Engineer: The target is arsenate reductase from Campylobacterota: MIKVYGIKNCGSVKKALHFLEEHKIQYEFIDFKKTPPSQEELELWLKTIPLTTLCNHKGTTYKKLGLKDKNLSQEEIKDYLLKEPTLIKRPVISTPNETIVGFDLEKYEKMQW

The starting antibody Fv is: VH: QVQLQESGPGLVKPSETLSLTCTVSGFSMSSYSQHWVRQAPGKGLEWLGVIFMEDITDYNTPFTSRLTISVDTSKNQFSLKLSSVTAADTAVYYCARYERRGLAHWGQGTLVTVSS VL: EIVLTQSPDFQSVTPKEKVTITCRASQSVSKYLHWYQQKPDQSPKLLIKHASTLESGIPSRFSGSGSGTDFTLTINSLEAEDAATYYCQQGEIVQLTFGQGTKLEIK

Predicted structure:
Amino acid sequence: MIKVYGIKNCGSVKKALHFLEEHKIQYEFIDFKKTPPSQEELELWLKTIPLTTLCNHKGTTYKKLGLKDKNLSQEEIKDYLLKEPTLIKRPVISTPNETIVGFDLEKYEKMQW
Amino acid sequence: QVQLQESGPGLVKPSETLSLTCTVSGFSMSSYSQHWVRQAPGKGLEWLGVIFMEDITDYNTPFTSRLTISVDTSKNQFSLKLSSVTAADTAVYYCARYERRGLAHWGQGTLVTVSS
Amino acid sequence: EIVLTQSPDFQSVTPKEKVTITCRASQSVSKYLHWYQQKPDQSPKLLIKHASTLESGIPSRFSGSGSGTDFTLTINSLEAEDAATYYCQQGEIVQLTFGQGTKLEIK
Repeated sequence: MIKVYGIKNCGSVKKALHFLEEHKIQYEFIDFKKTPPSQEELELWLKTIPLTTLCNHKGTTYKKLGLKDKNLSQEEIKDYLLKEPTLIKRPVISTPNETIVGFDLEKYEKMQW
Repeated sequence: QVQLQESGPGLVKPSETLSLTCTVSGFSMSSYSQHWVRQAPGKGLEWLGVIFMEDITDYNTPFTSRLTISVDTSKNQFSLKLSSVTAADTAVYYCARYERRGLAHWGQGTLVTVSS
Repeated sequence: EIVLTQSPDFQSVTPKEKVTITCRASQSVSKYLHWYQQKPDQSPKLLIKHASTLESGIPSRFSGSGSGTDFTLTINSLEAEDAATYYCQQGEIVQLTFGQGTKLEIK
């Protein structure tokens, strides 16, 4: 079962869900706002996804919290992602083979689903 | 057996809200998307919007201020509400499911007439 | 918004003839183009998905081709039951769009 993590009103999430349906891929959606990722889930994603890629540096939450100016350590950034899941780049898609972050049609077409 | 069936009033007065329900069977609304499409008499197909899961929606741009699509999983239903209707909203309304690369399953359609 | 323009709008055809209907997209939709058949007073029926893949149960006289912006639906050896309106639909983006339709009548 493919798991898609994100927030409901996100264009990239909608694009990802549409792609999966266009390719006959069954999925489960997990709303970050209702079910924030566990520390175990975050650590699993970080095994293959750089922390800098996972964090949404261009998002409103990142700017509101002033994170660019705080010179945070890796561990401090991870703590922020757990507390403020809207800092996580959307969608996060967990497959049996890999984890991918964001919507990228070219990558999606090349992935093993 | 995937099935979809539209129901609701066939006549709606101008300025009121058009409300339709699609009753589904043979699938879970939590895994693929459900759509509303309409067709004015003698005209082509017009996509209205989509709902993914229970509450992730996207609407055709001209309808964003008037259209609401929602799901009731306990009744195996999803619904369309279109507010402030005019004669231009007279159409056959279809519910459909986007699965297997396209809108693979359609309801039979229900005509809604907007008239005084 | 991706606009799909079909050609022709209407065609009167003789049984057993080959029929070609085109669909042009205002921007690339890759291969994410689908074709539907709609007979009078019926709901649309999916014929072809991803430009060229026949839906299960659709007769082999139907075929599709194309990618990007230019697509074609072909009916080899038209049968009387093929009298219908045909629509293309793009699935490249969440905002689905349909072509204006092509009505086929049998002479």

How does it sit?

Analyst: Every structure and outcome here is a model's prediction, plausible but unconfirmed by measurement. Numbering is sequential along each chain; binder residues carry VH or VL, and the rest are the target's.

The Fv straddles the helix bearing K14, H18, E21 and E22. VH F52 rests on L17, H18 and E21, while VH Y98, VL H34 and VL H50 hydrogen-bond to E22.

Engineer: What happens with VH S30N, S33G and D58I?

Analyst: VH S30 has no steady partner, VH S33 hydrogen-bonds to E21, and VH D58 lies against K14. This mutant is expected to reduce affinity sharply. No reliable pose emerges, so the cause is unclear.

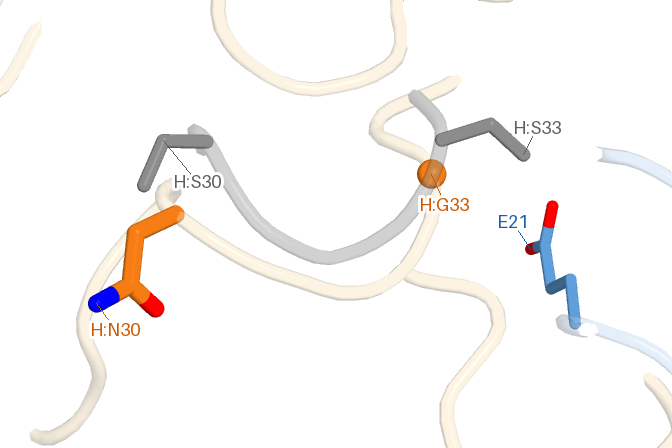
VH S33G and S30N near target E21, with old side chains gray, new ones orange and target residues blue. The close-ups each come from a single predicted structure, whose polar contacts are dashed; only those that persist from model to model count as bonds in the text.

Engineer: And VH M53S?

Analyst: The methionine leans on Y27 and F29. Predicted affinity is about unchanged. Serine only grazes F29, suggesting that the methionine's packing adds little.

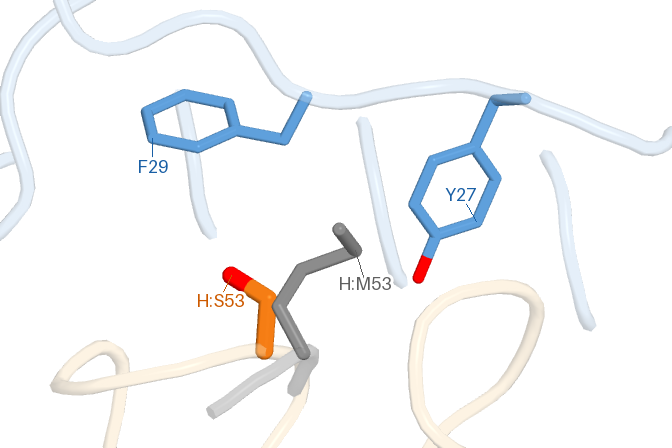
VH M53S beside target Y27 and F29.

Engineer: What about VL E92I?

Analyst: The glutamate just brushes H18 and L105. The swap is expected to enhance affinity greatly, making this the running best. Isoleucine settles against L105, and VL Y32 gains packing with E109. A hydrophobic side chain probably suits that leucine better than a charge.

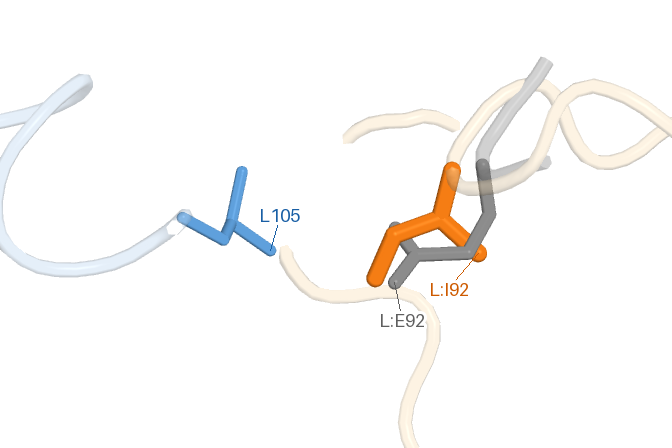
VL E92I beside target L105.

Engineer: On that background, VH M53S with E54G?

Analyst: Here the methionine rests on F29, and the glutamate has no lasting contact. The pair is expected to enhance affinity and is carried forward. Serine skims Y27 and F29, glycine skims K8 and F29, and VH D55 loses its packing against K8. These contacts don't explain the gain, though glycine may let the loop turn more easily.

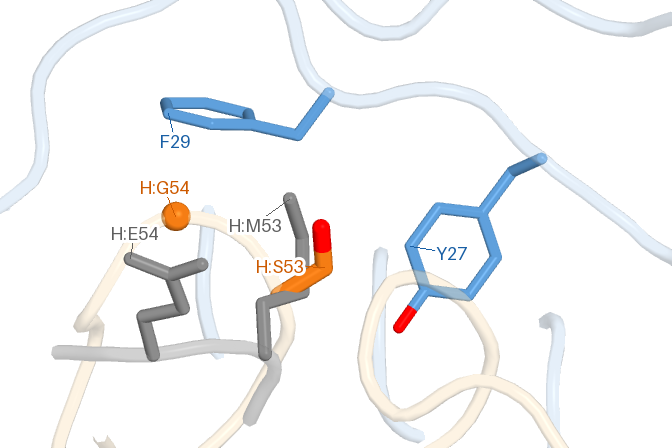
VH M53S and E54G near target Y27 and F29.

Engineer: How about VH D55E and I56Q?

Analyst: The aspartate hardly reaches K8, while the isoleucine nestles among K8, K14 and F29. Reduced affinity is expected, so the running best stands. Glutamate forms a salt bridge with K8, and glutamine keeps the isoleucine's neighbours. A polar amide against F29 and the lysines' carbon chains may cost more than the bridge returns.

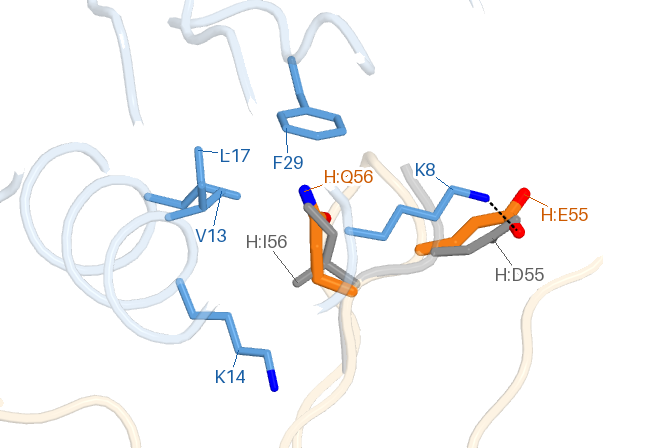
VH I56Q and D55E near target K8, K14 and F29.

Engineer: What does VL Y32G do?

Analyst: The tyrosine lies against E22 and H23 and hydrogen-bonds to H23 and E109. Removing it is expected to reduce affinity severely. Glycine scarcely meets E22, and VL H50 also loses its hold there, although VH R101 gains a bond to that residue's backbone. The ring probably both binds and supports its neighbours.

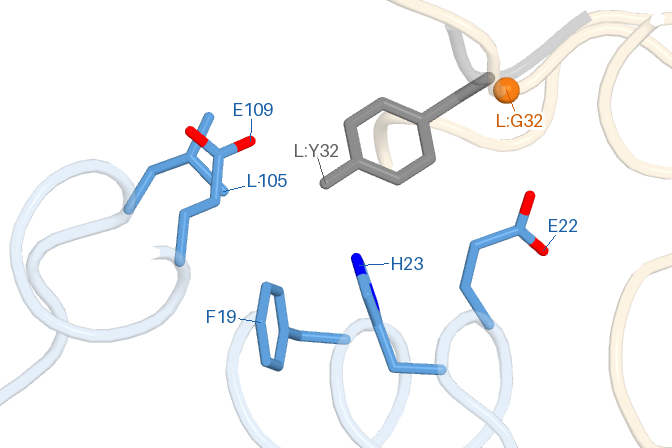
VL Y32G near target E22, H23 and E109.

Engineer: And VH S53F and R100S with VL H50E?

Analyst: The serine skims Y27 and F29, the arginine rests on K24, and the histidine hydrogen-bonds to E22. Together the swaps are expected to reduce affinity. Both VH positions keep similar contacts, but VL E50 puts a negative charge beside E22. Repulsion is plausible, though not isolated.

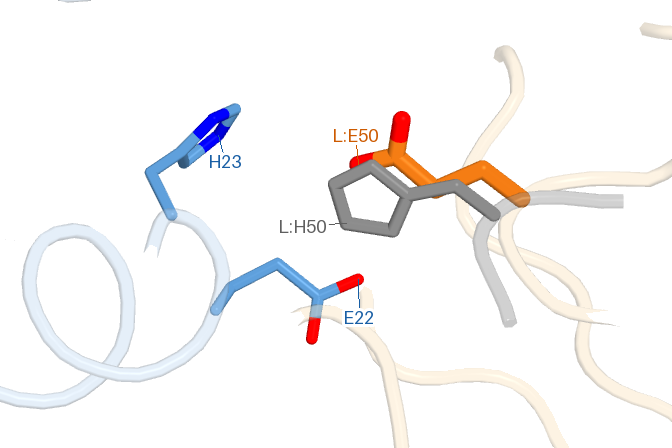
VL H50E near target E22 and H23.

Engineer: What about VH R101K?

Analyst: The arginine lies along K24. No real change in affinity is expected, and the swap is left behind. Lysine touches E22 as well as K24, and its matching charge probably makes it an equivalent.

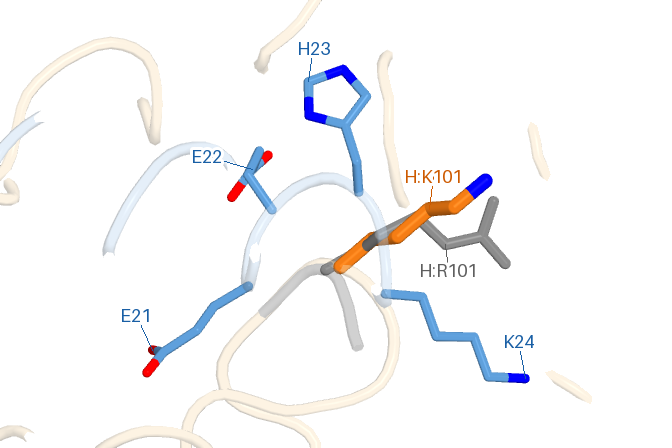
VH R101K near target E21, E22, H23 and K24.

Engineer: Suppose VH M29D and R101Y come with VL H34R?

Analyst: The methionine has no steady contact, the arginine meets K24, and the histidine hydrogen-bonds to E22. This mutant is expected to enhance affinity and becomes the running best. Salt bridges join VH D29 to K24 and VL R34 to E22. VH Y101 lies against E22 and H23, bonding backbone to backbone with E22. VH S30 and VH S31 gain hydrogen bonds to Q26 and the Y27 backbone, respectively, while some contacts with E21 and H18 go. Better charge pairing may contribute, but no single swap can be credited.

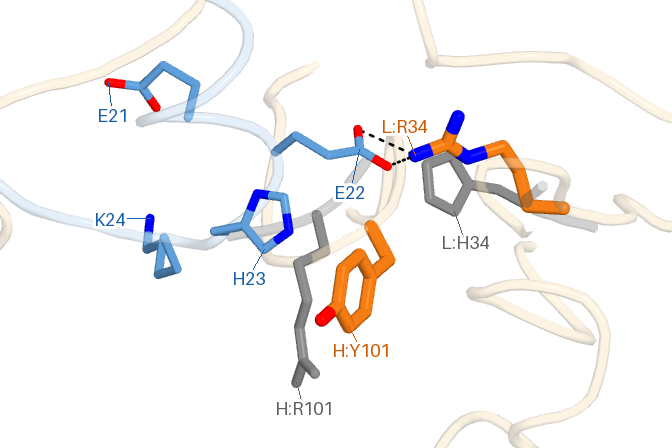
VH R101Y and VL H34R near target E22, H23 and K24.

Engineer: From there, VH S53I, D58Y and Y98R?

Analyst: The serine now rests on Y27, the aspartate bridges to K14, and the tyrosine contacts E21 and hydrogen-bonds to E22. Affinity is expected to stay about level, so the running best holds. Isoleucine keeps Y27, while arginine bridges to E22 and bonds to H18, but VH Y58 only grazes K14. Gains and losses may cancel.

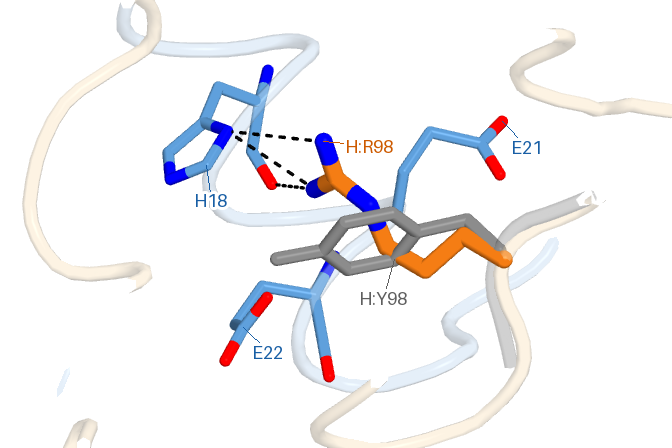
VH Y98R near target H18, E21 and E22.

Engineer: And VH G54E alone?

Analyst: The glycine lightly touches K8 and F29. Restoring glutamate is expected to reduce affinity. It meets F29 and bonds to K8 through its backbone, but the salt bridges from VH D55 to K8 and VH D58 to K14 disappear, as does VH S53's packing against Y27. Glycine apparently helps the loop place its other residues.

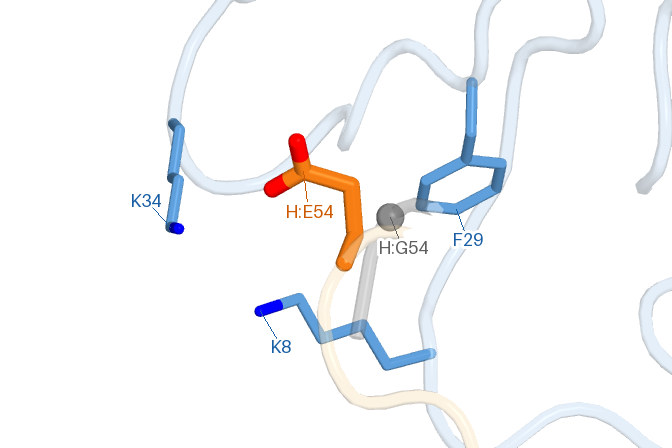
VH G54E near target K8, F29 and K34.

Engineer: What of VH F52H with R100T?

Analyst: The phenylalanine covers L17, H18 and E21; the arginine lies against H23 and K24 and bonds to H23's backbone. A large reduction in affinity is expected. Histidine hydrogen-bonds to E21 but leaves H18, and threonine makes only glancing contacts. Lost packing at either site could be responsible.

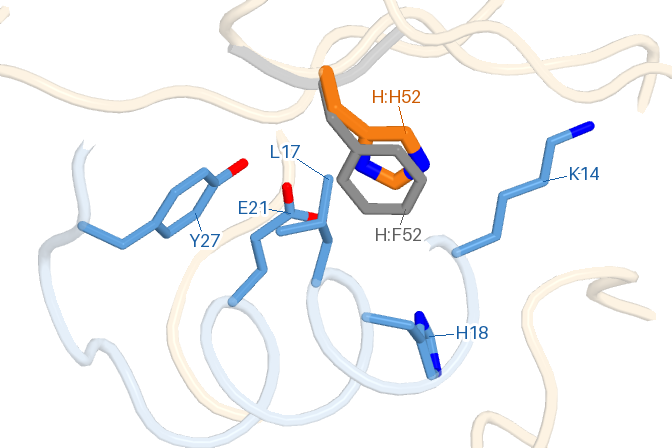
VH F52H near target L17, H18 and E21.

Engineer: And VH S53K with D58R?

Analyst: The serine sits against Y27, and the aspartate pairs with K14. These swaps are expected to reduce affinity steeply. The pose is too uncertain to read, but added positive charge near K8 and K14 could be repulsive.

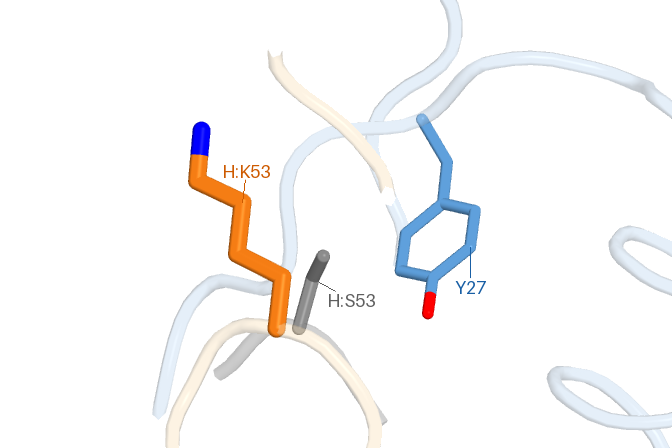
VH S53K near target Y27, laid onto the earlier design's pose.

Engineer: How does VL V94L fare?

Analyst: The valine contacts K14 and H18. Expected affinity hardly moves, and valine stays. Leucine keeps both partners, while VL I93 loses a backbone bond to H18. Either aliphatic side chain seems adequate.

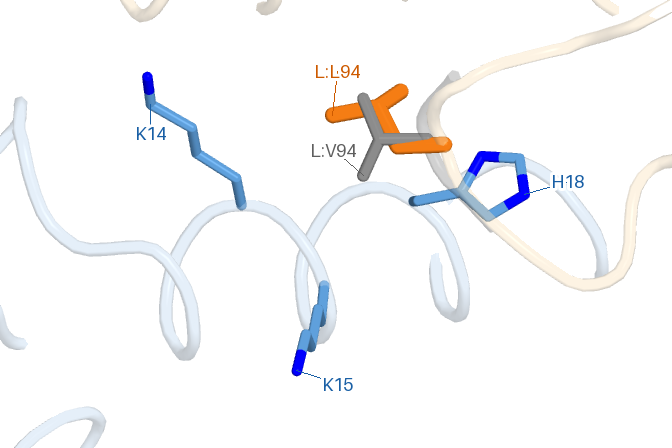
VL V94L near target K14, K15 and H18.

Engineer: What about VH I56L, D58G and Y101V?

Analyst: The isoleucine sits among K8, K14, L17 and F29, the aspartate bridges to K14, and the tyrosine holds E22 and H23. The combination is expected to reduce affinity. Leucine trades K14 for V13, glycine gives up the bridge, and valine touches E22 and K24 without the tyrosine's backbone bond. VH D29 also loses K24, so the cost may be spread across several sites.

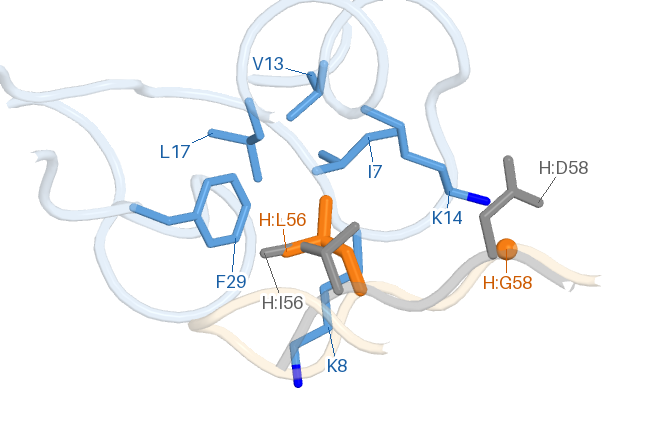
VH I56L and D58G near target K8, V13, K14, L17 and F29.

Engineer: And VH I56F with R100Y?

Analyst: The isoleucine occupies that same patch, and the arginine engages H23 and K24. Affinity is expected to be greatly reduced. Phenylalanine reaches I7 and V13 but leaves K14, whose bridge with VH D58 breaks. Tyrosine keeps the arginine's packing without its bond to H23's backbone. The added bulk may displace useful polar contacts.

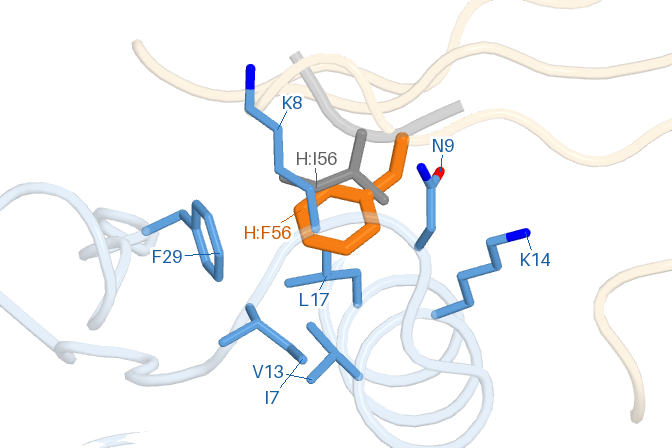
VH I56F near target I7, K8, V13, K14, L17 and F29.

Engineer: What does VH S53H do?

Analyst: The serine rests on Y27. Histidine there is expected to reduce affinity. It merely brushes L17, Y27 and F29, while VH D29 loses K24 and VH S30 loses Q26. Since methionine is tolerated in the starting design, a disturbance of the neighbouring loop is a likelier cause than size alone.

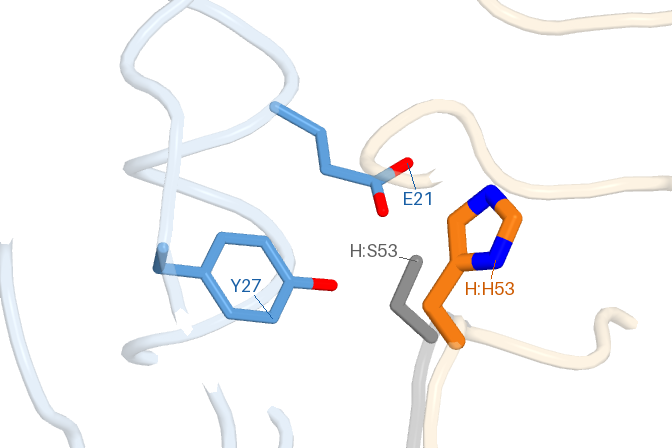
VH S53H near target E21 and Y27.

Engineer: Which design is best overall?

Analyst: The one carrying VH M29D, M53S, E54G and R101Y with VL H34R and E92I, a set expected to enhance affinity greatly over the start: VH: QVQLQESGPGLVKPSETLSLTCTVSGFSDSSYSQHWVRQAPGKGLEWLGVIFSGDITDYNTPFTSRLTISVDTSKNQFSLKLSSVTAADTAVYYCARYERYGLAHWGQGTLVTVSS VL: EIVLTQSPDFQSVTPKEKVTITCRASQSVSKYLRWYQQKPDQSPKLLIKHASTLESGIPSRFSGSGSGTDFTLTINSLEAEDAATYYCQQGIIVQLTFGQGTKLEIK

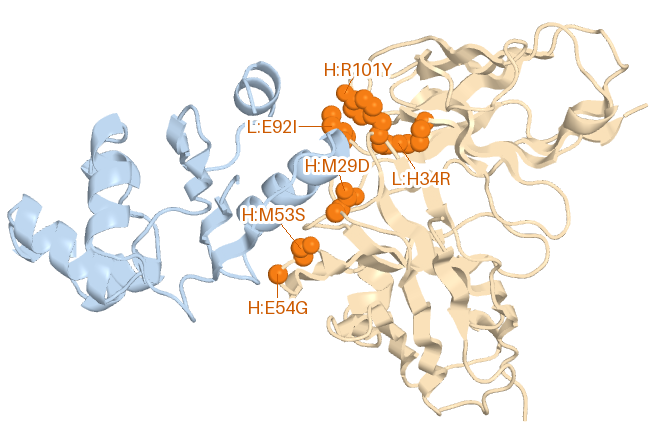
The final complex, with the target pale blue, the binder pale orange and side chains that differ from the start as orange spheres.

Engineer: So what does this target want from a binder?

Analyst: The predictions favor a hydrophobic side chain at VL 92 against L105, tyrosine at VL 32 for H23 and E109, and glycine at VH 54. Single swaps support each.

With less certainty, since the swaps come in groups, they favor VH F52 and VH I56 around L17, and VH R100 and VH Y101 along E22 to K24. They also favor complementary charges: acids at VH 29, 55 and 58 facing K24, K8 and K14, and arginine at VL 34 facing E22.

They disfavor histidine at VH 53 and, more tentatively, an acid beside E22, positive charge near K14, and glutamine or a bulky ring at VH 56.